Researcher: The target is an HTH araC/xylS-type domain-containing protein from Bacteroidota: MIKEFSYKQFGNLEFTQSSLDEHKLLSVHDHIKILFIPEGNKVRVDFQEFVIATDSLLFINPKVVIKPNDAEETGGTLLHFNKDFYCIEIHDQEVACDGILYNNVFEVPFIELDENQSADIQKIIRDIQLEMQNEDASTEEMLRILLKLIILKSTRIWKQQHQLSQQEQQTDVQFLRKFSKLVEQHYKTHHTVADYADMLFLTPKNLSKKIGLLSKDTPNDIIKNRIILESKRLLAHTTITVKEIAYSLNYQDDAYFVRFFTKNAGISPLSFRKQF

The starting minibinder is: SEYEELLRRAGELVEFFEELEASGAGDEDESESDRRLRRHYYADLKEQYDLMRDDYLDNRADPEGATWLERRLLRNLFDDARDAADDYEEVFG

Predicted starting complex, target first:
């Protein structure tokens, strides 16, 4: 049985409790999402499949394609909202603008929960449900507080799992995330390390050093990987030609684009498309 | 060691690119489309080379003083530069 709850007075906050289906995920494609998935399920995020070994939270940017397991699910909860309801960039600069749980160009942020953590998250989701059922003058602010609570608890767990200190968080980690945000905003038209160094008022060498302290990927890897991801999305989900894809990503030579894609994806654009 | 091998290979890549720059890469018989393609590959190679070269020179000046992080950074930049050089050589070598 699908249970849906929504709040729409100033922006949209909705959540769906049931088996997730592909049509629902497509209908909220442009929303910011938090997905709770019980252990024993599988989910595909873009082009990678994840086997959920323990109860987990996934933090999903707009336009990320998710395909749930087509086998029977034991239940899951999709919480999704637009910027009108809760603008993460305004309220949670570290989470969104600095690329921790959202706008993370390095990986899909997913967080494994131990038994106590899972119970805490599920309690917050239930509190959101109760607020939506018994609306009063405080409901909108209570919903924002509960949403922020999930985000803050998840950020703490993610930092512990990635062994981040508070000091790394302040200076160097904020820089890495600022770079990640710029790549997300500009990768279609700015392809080089020098482009982003200019935006950050650094030399390319200094940018590479700062990123190298915080990531095993180079700035060039981060930029290329984002371009490849968009190329894969366009190949898999549209009918536009390889030449049109290259043009939309500001490649003036489609032969160069084809070779670039093939090297970084391991398969030609046309062969990749045939799999969909 | 892996680090000593990295320094040796990075040095060879520096010599390769310096020779490429000195030769004035290009072929007067190229079509406009081939010249544009070569320009793209060369620009990518030069960017990756420039990033790698500075770190290589720092590491070479004091190999024993290089921290683990400095060695990892050189490894990553070398891999990027090597990949760009391989791409250039495969098409225009």

Modeller: All structures and binding effects here are computed, not measured, and may be mistaken.

Researcher: Does D80N in the binder improve predicted complementarity with the target?

Modeller: No, predicted binding worsens. The replacement removes a negative charge from helix 3, but neither version is placed reliably on the target, so contacts cannot explain the result.

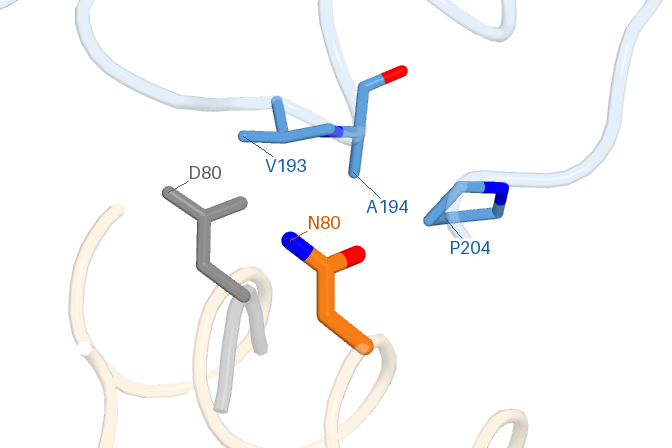
D80N near target Val193, Ala194 and Pro204, with the old binder laid onto the new pose, the old side chain gray, the new one orange and target residues blue. Each close-up shows one of several predicted models, with close polar atoms joined by dashes; the text goes by what most predictions agree on, which may be fewer bonds.

Researcher: How does L51M compare with the starting design in predicted affinity?

Modeller: It falls short. A flexible methionine replaces a branched leucine on helix 2, and the binder's placement remains too uncertain to say why that hurts. The starting design stays.

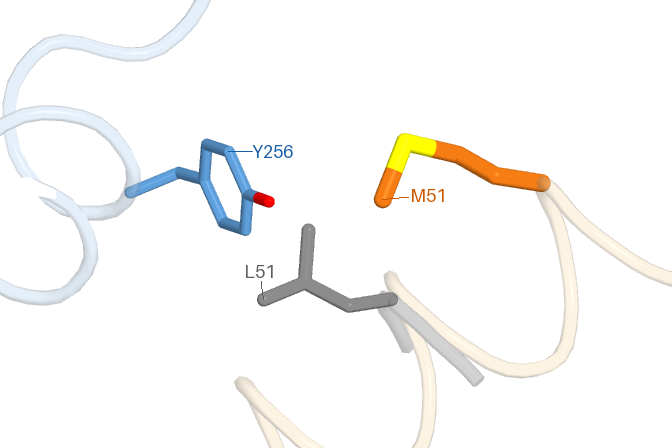
L51M near target Tyr256, with the old binder laid onto the new pose.

Researcher: Do Y41F, A43K, D55H and D80N together strengthen the binder's modelled hold?

Modeller: Yes, predicted binding strengthens, making this the best design so far. A credible binding arrangement now emerges. On binder helix 2, Phe41 rests against target Tyr256 and Arg259, His55 lies against target Lys205 and Lys209, and Lys43 has no lasting contact. On helix 3, Asn80 hydrogen-bonds to target Thr218 and Asp221.

A neutral amide plausibly suits that acidic neighbour better than aspartate does. Yet D80N alone is unfavourable, so any benefit seems to depend on the accompanying replacements.

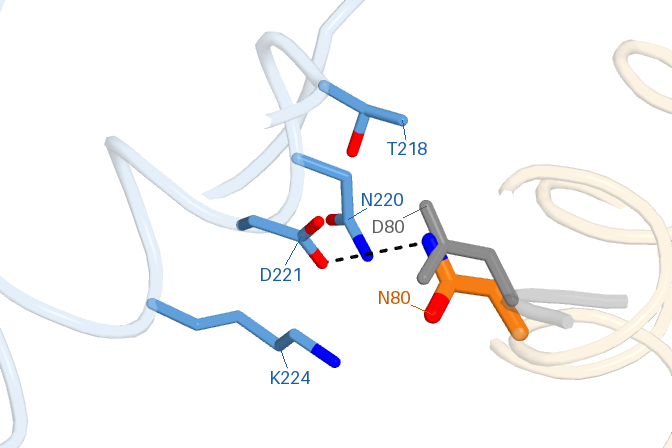
D80N with target Thr218, Asn220, Asp221 and Lys224.

Researcher: Say we add L51Y, H55R and D87E. Gain, loss or no real change?

Modeller: A large predicted loss, with no dependable placement. Before the change, binder Leu51 nestles against target Val193 and Pro204, binder His55 meets the target lysines, and Asp87 on binder helix 3 forms a salt bridge with target Lys263. Tyrosine may crowd the hydrophobic patch and arginine may repel the lysines, but their effects cannot be separated.

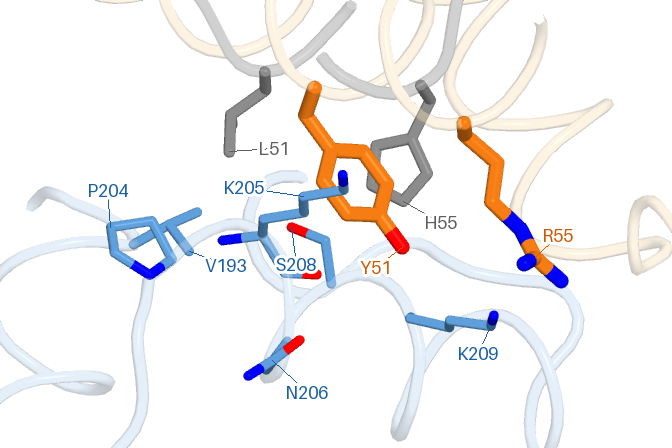
H55R and L51Y laid onto the earlier design's pose, near target Val193, Pro204, Lys205 and Lys209.

Researcher: Do E47Y and N80S improve the modelled fit?

Modeller: No, predicted binding worsens sharply and the docking becomes uncertain. Glu47 on binder helix 2 ordinarily touches target Thr192 and hydrogen-bonds to the backbone of target Val193. Tyrosine lacks its carboxylate, while serine may be too short to preserve the bonds of binder Asn80.

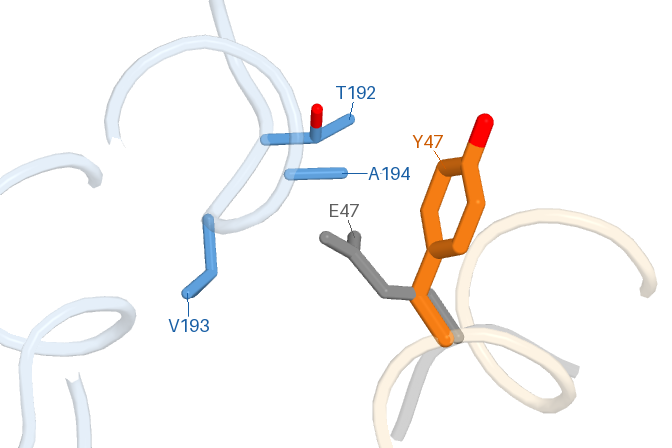
E47Y with target Thr192, Val193 and Ala194.

Researcher: How does R9E compare with the best design so far?

Modeller: It outperforms it in predicted affinity and is carried forward. This reverses a charge on helix 1, where neither side chain keeps contact with the target, so the contacts leave the gain unexplained.

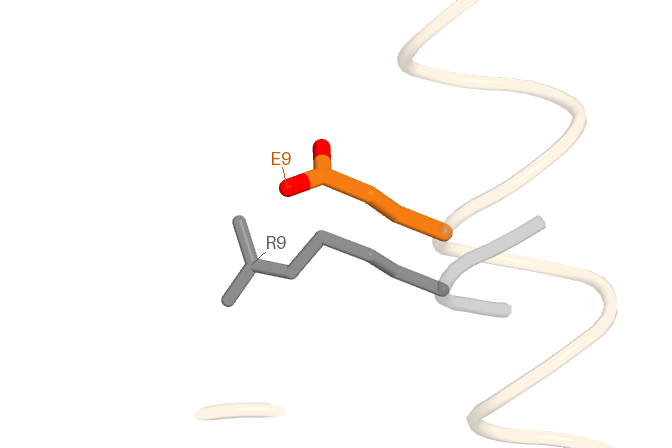
R9E, with no target residue close enough to draw.

Researcher: Does E47Y by itself strengthen the predicted hold?

Modeller: No, modelled binding gets much weaker, and the binder has no clear placement. In the best design so far, Glu47 hydrogen-bonds to the backbone of target Val193 and Ala194. These begin a helix, where exposed backbone NH groups typically welcome a carboxylate. A bulky, neutral tyrosine probably cannot cap the helix that way.

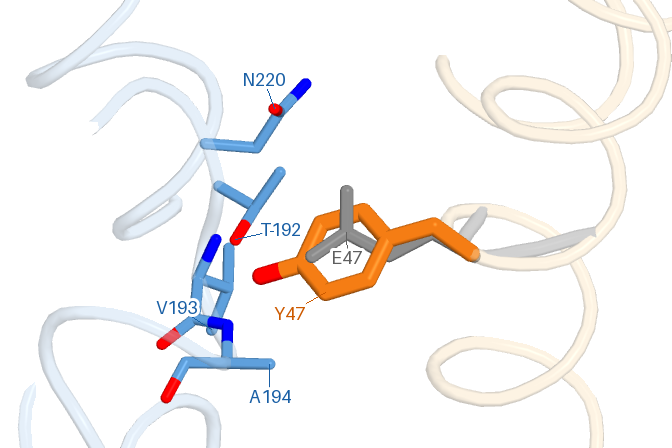
E47Y laid onto the earlier design's pose, near target Thr192, Val193, Ala194 and Asn220.

Researcher: Suppose we introduce G11K, F41L, H55E and N80K. Gain, loss or no real change?

Modeller: A heavy predicted loss, leaving the interface unresolved. Gly11 on binder helix 1 has no stable target partner, but the other replacements remove Phe41's ring beside target Tyr256 and Arg259, His55's hydrogen bond to the target Lys205 backbone, and Asn80's amide. Glutamate near lysines and lysine near aspartate look attractive, so shape and hydrogen-bond geometry may matter more here than charge matching.

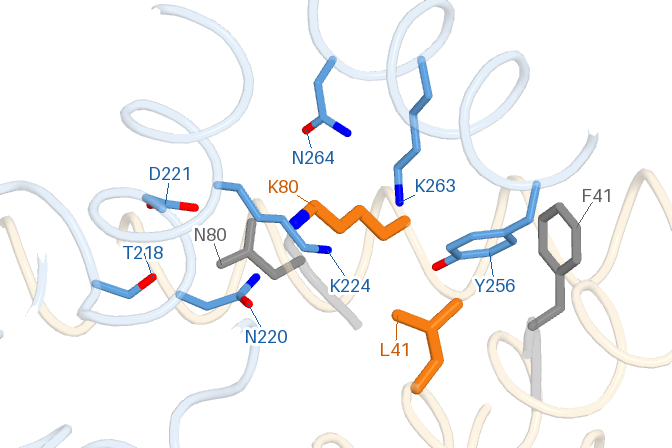
N80K and F41L laid onto the earlier design's pose, near target Thr218, Asp221, Lys224 and Tyr256.

Researcher: Do R39K, N59Y and L69R improve predicted complementarity?

Modeller: Yes, computed binding improves, and all three are kept. On binder helix 3, Leu69 only grazes target Leu213, whereas Arg69 settles against it, perhaps through its longer reach. Positions 39 and 59 on helix 2 have no persistent contact before or after, and binder Leu77 loses its contact with target Thr218. No replacement can be credited individually.

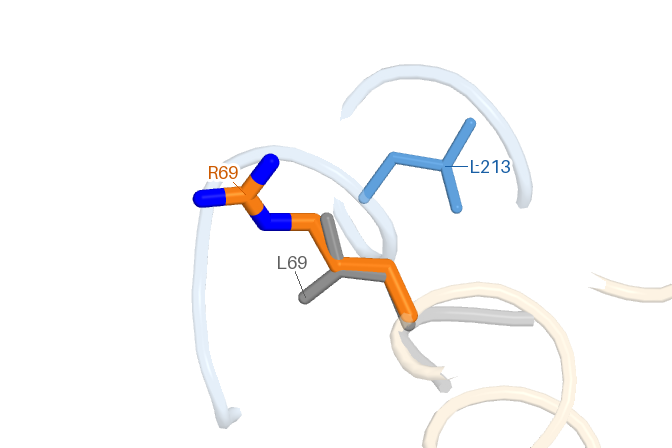
L69R with target Leu213.

Researcher: How does the variant with R36K, L37Y, R72L and N80H compare with the best design so far?

Modeller: It falls far short in predicted affinity. On binder helix 2, Arg36's salt bridge to target Asp253 dwindles to a glancing contact with lysine. Binder Tyr37 keeps leucine's contacts with target Ala255 and Tyr256 but trades Arg259 for Asp253.

On binder helix 3, Leu72 loses arginine's hydrogen bond to the target Ser215 backbone and its contact with Lys216. Binder His80 bonds to target Asp221 but no longer Thr218. New salt bridges from binder Asp83 and Asp87 to target Lys263 and Arg259, respectively, apparently do not compensate.

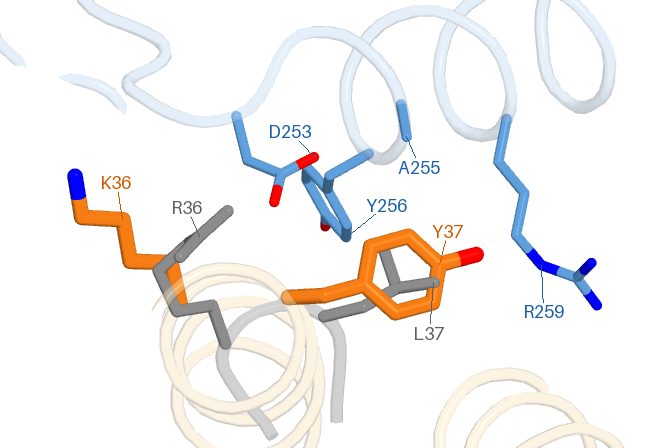
L37Y and R36K with target Asp253, Ala255, Tyr256 and Arg259.

Researcher: Do R36T, E47Q, R72W and N76Y strengthen the modelled grip?

Modeller: No, predicted binding is far weaker, and the binder docks differently. Its Arg36 salt bridge disappears, as do the original bonds from its Glu47, Arg72 and Asn76 to the target backbone, the last from helix 3 to target Lys216. Instead, binder Gln47 meets target Tyr247, binder Trp72 lies by target His29 and His237, and binder Tyr76 bonds to target Ser248. Those original polar contacts may help specify the site.

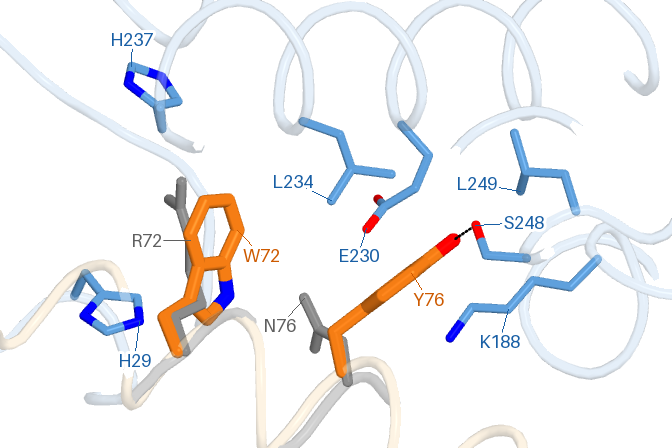
R72W and N76Y near target His29, Lys188, Glu230, His237 and Ser248, with the old binder laid onto the new pose.

Researcher: Say we engineer in Q48R and H55E. Gain, loss or no real change?

Modeller: A large computed loss, without a trustworthy docking. Binder helix 2 gives up Gln48, which hydrogen-bonds to target Asn220, and His55, which bonds to the target Lys205 backbone. Arginine may be too long for the first role, and glutamate cannot donate a hydrogen bond as histidine can. Either could be responsible.

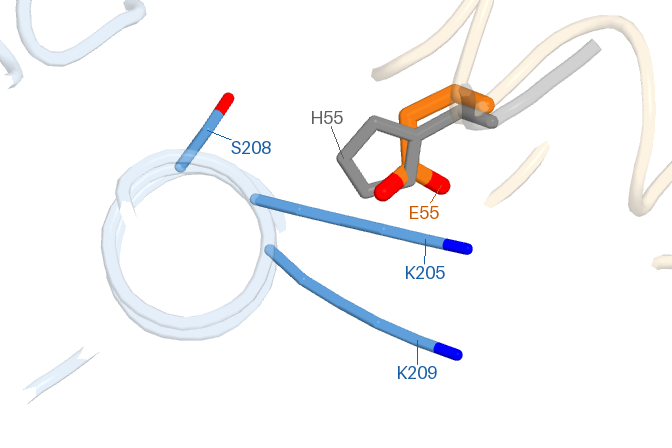
H55E with target Lys205, Ser208 and Lys209.

Researcher: Do D50E and M52F improve the modelled complementarity?

Modeller: Yes, predicted binding improves, and both carry forward. Neither helix 2 position engages the target consistently, before or after. Elsewhere, binder Glu47 gains contact with target Val193, while binder His40 and Asp87 lose close packing with target Asp253 and Lys263, respectively, though the latter salt bridge survives. The benefit may be indirect.

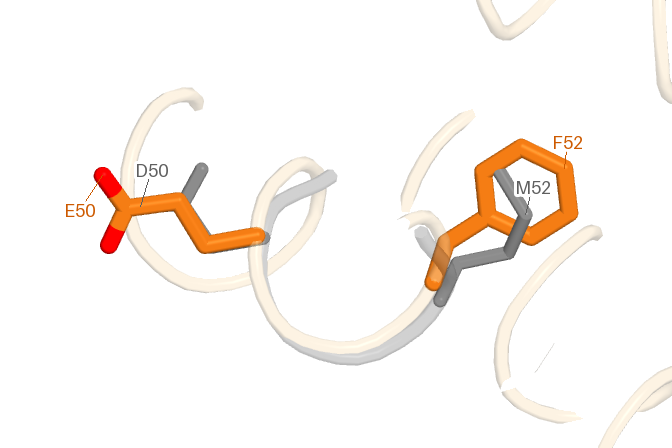
D50E and M52F, with no target residue close enough to draw.

Researcher: How does the variant with E47K, L73Y and D87W compare with the best design so far?

Modeller: Its expected affinity is much lower, and its placement is unreliable. Lysine puts a positive charge where binder Glu47 appears to cap a target helix. On binder helix 3, tyrosine may be too large for Leu73's spot against target Gly212, and tryptophan cannot keep Asp87's salt bridge to target Lys263.

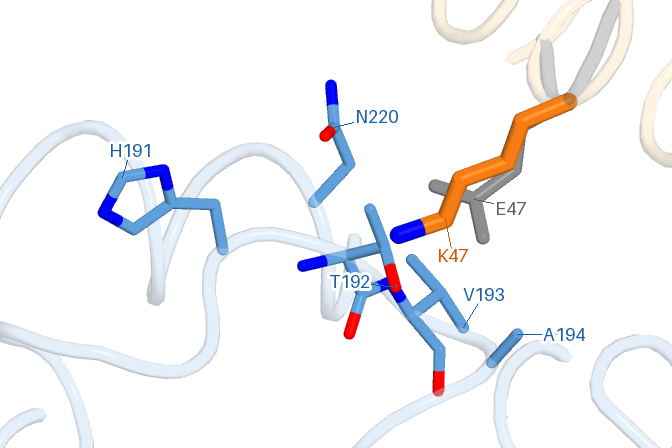
E47K laid onto the earlier design's pose, near target His191, Thr192, Val193 and Ala194.

Researcher: Do E47L and L51G strengthen the predicted hold?

Modeller: No, computed binding weakens greatly and the binder shifts. Its Leu47 still touches target Thr192 but lacks glutamate's backbone bonds, and its Gly51 has no side chain to reach target Val193 and Pro204. Binder Gln48 also stops resting against target Asn220. Losing neighbouring polar and hydrophobic anchors probably loosens this stretch.

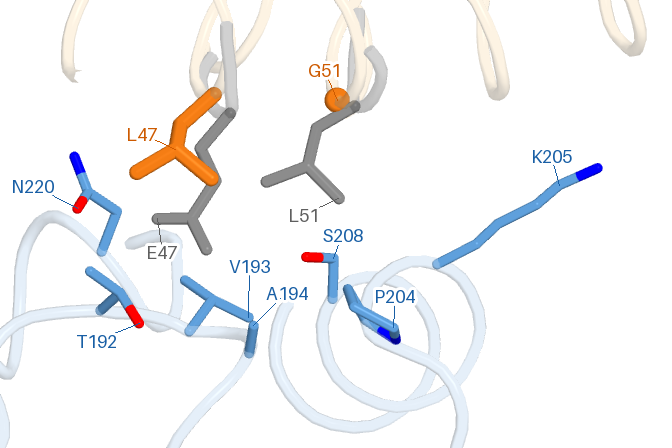
E47L and L51G with target Thr192, Val193, Ala194, Pro204 and Asn220.

Researcher: Which design is best overall?

Modeller: The one carrying R9E, R39K, Y41F, A43K, D50E, M52F, D55H, N59Y, L69R and D80N. It is predicted to bind far better than the start, with a confidently modelled interface.

Its sequence is: SEYEELLREAGELVEFFEELEASGAGDEDESESDRRLRKHFYKDLKEQYELFRDHYLDYRADPEGATWRERRLLRNLFDNARDAADDYEEVFG

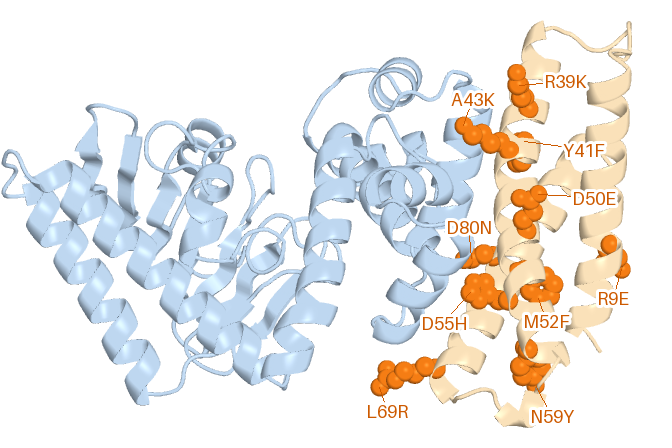
The final complex, with the target pale blue, the binder pale orange and side chains that differ from the start as orange spheres.

Researcher: What does this target want from a binder?

Modeller: The predictions favor an interface carried by binder helices 2 and 3. The clearest preference is for Glu47, whose carboxylate suits the backbone of target Val193 and Ala194. Other preferences rest largely on combined replacements and modelled contacts.

For packing, they favor binder Leu51 against target Val193 and Pro204, binder Leu37 and aromatic Phe41 around target Tyr256, and binder Leu73 against target Gly212. For hydrogen bonds, they favor binder amides at 48, 76 and 80, facing target Asn220, Lys216 and the Thr218/Asp221 pair, plus binder His55 and Arg72 reaching the target backbone. Binder aspartates at 44, 58 and 87 pair with target Lys224, Lys205 and Lys263.

The predictions argue against replacing binder Glu47, swapping its Leu51 for something much larger or smaller, trading its polar anchors for bulky hydrophobic groups, or choosing residues at positions 55 and 80 by charge alone.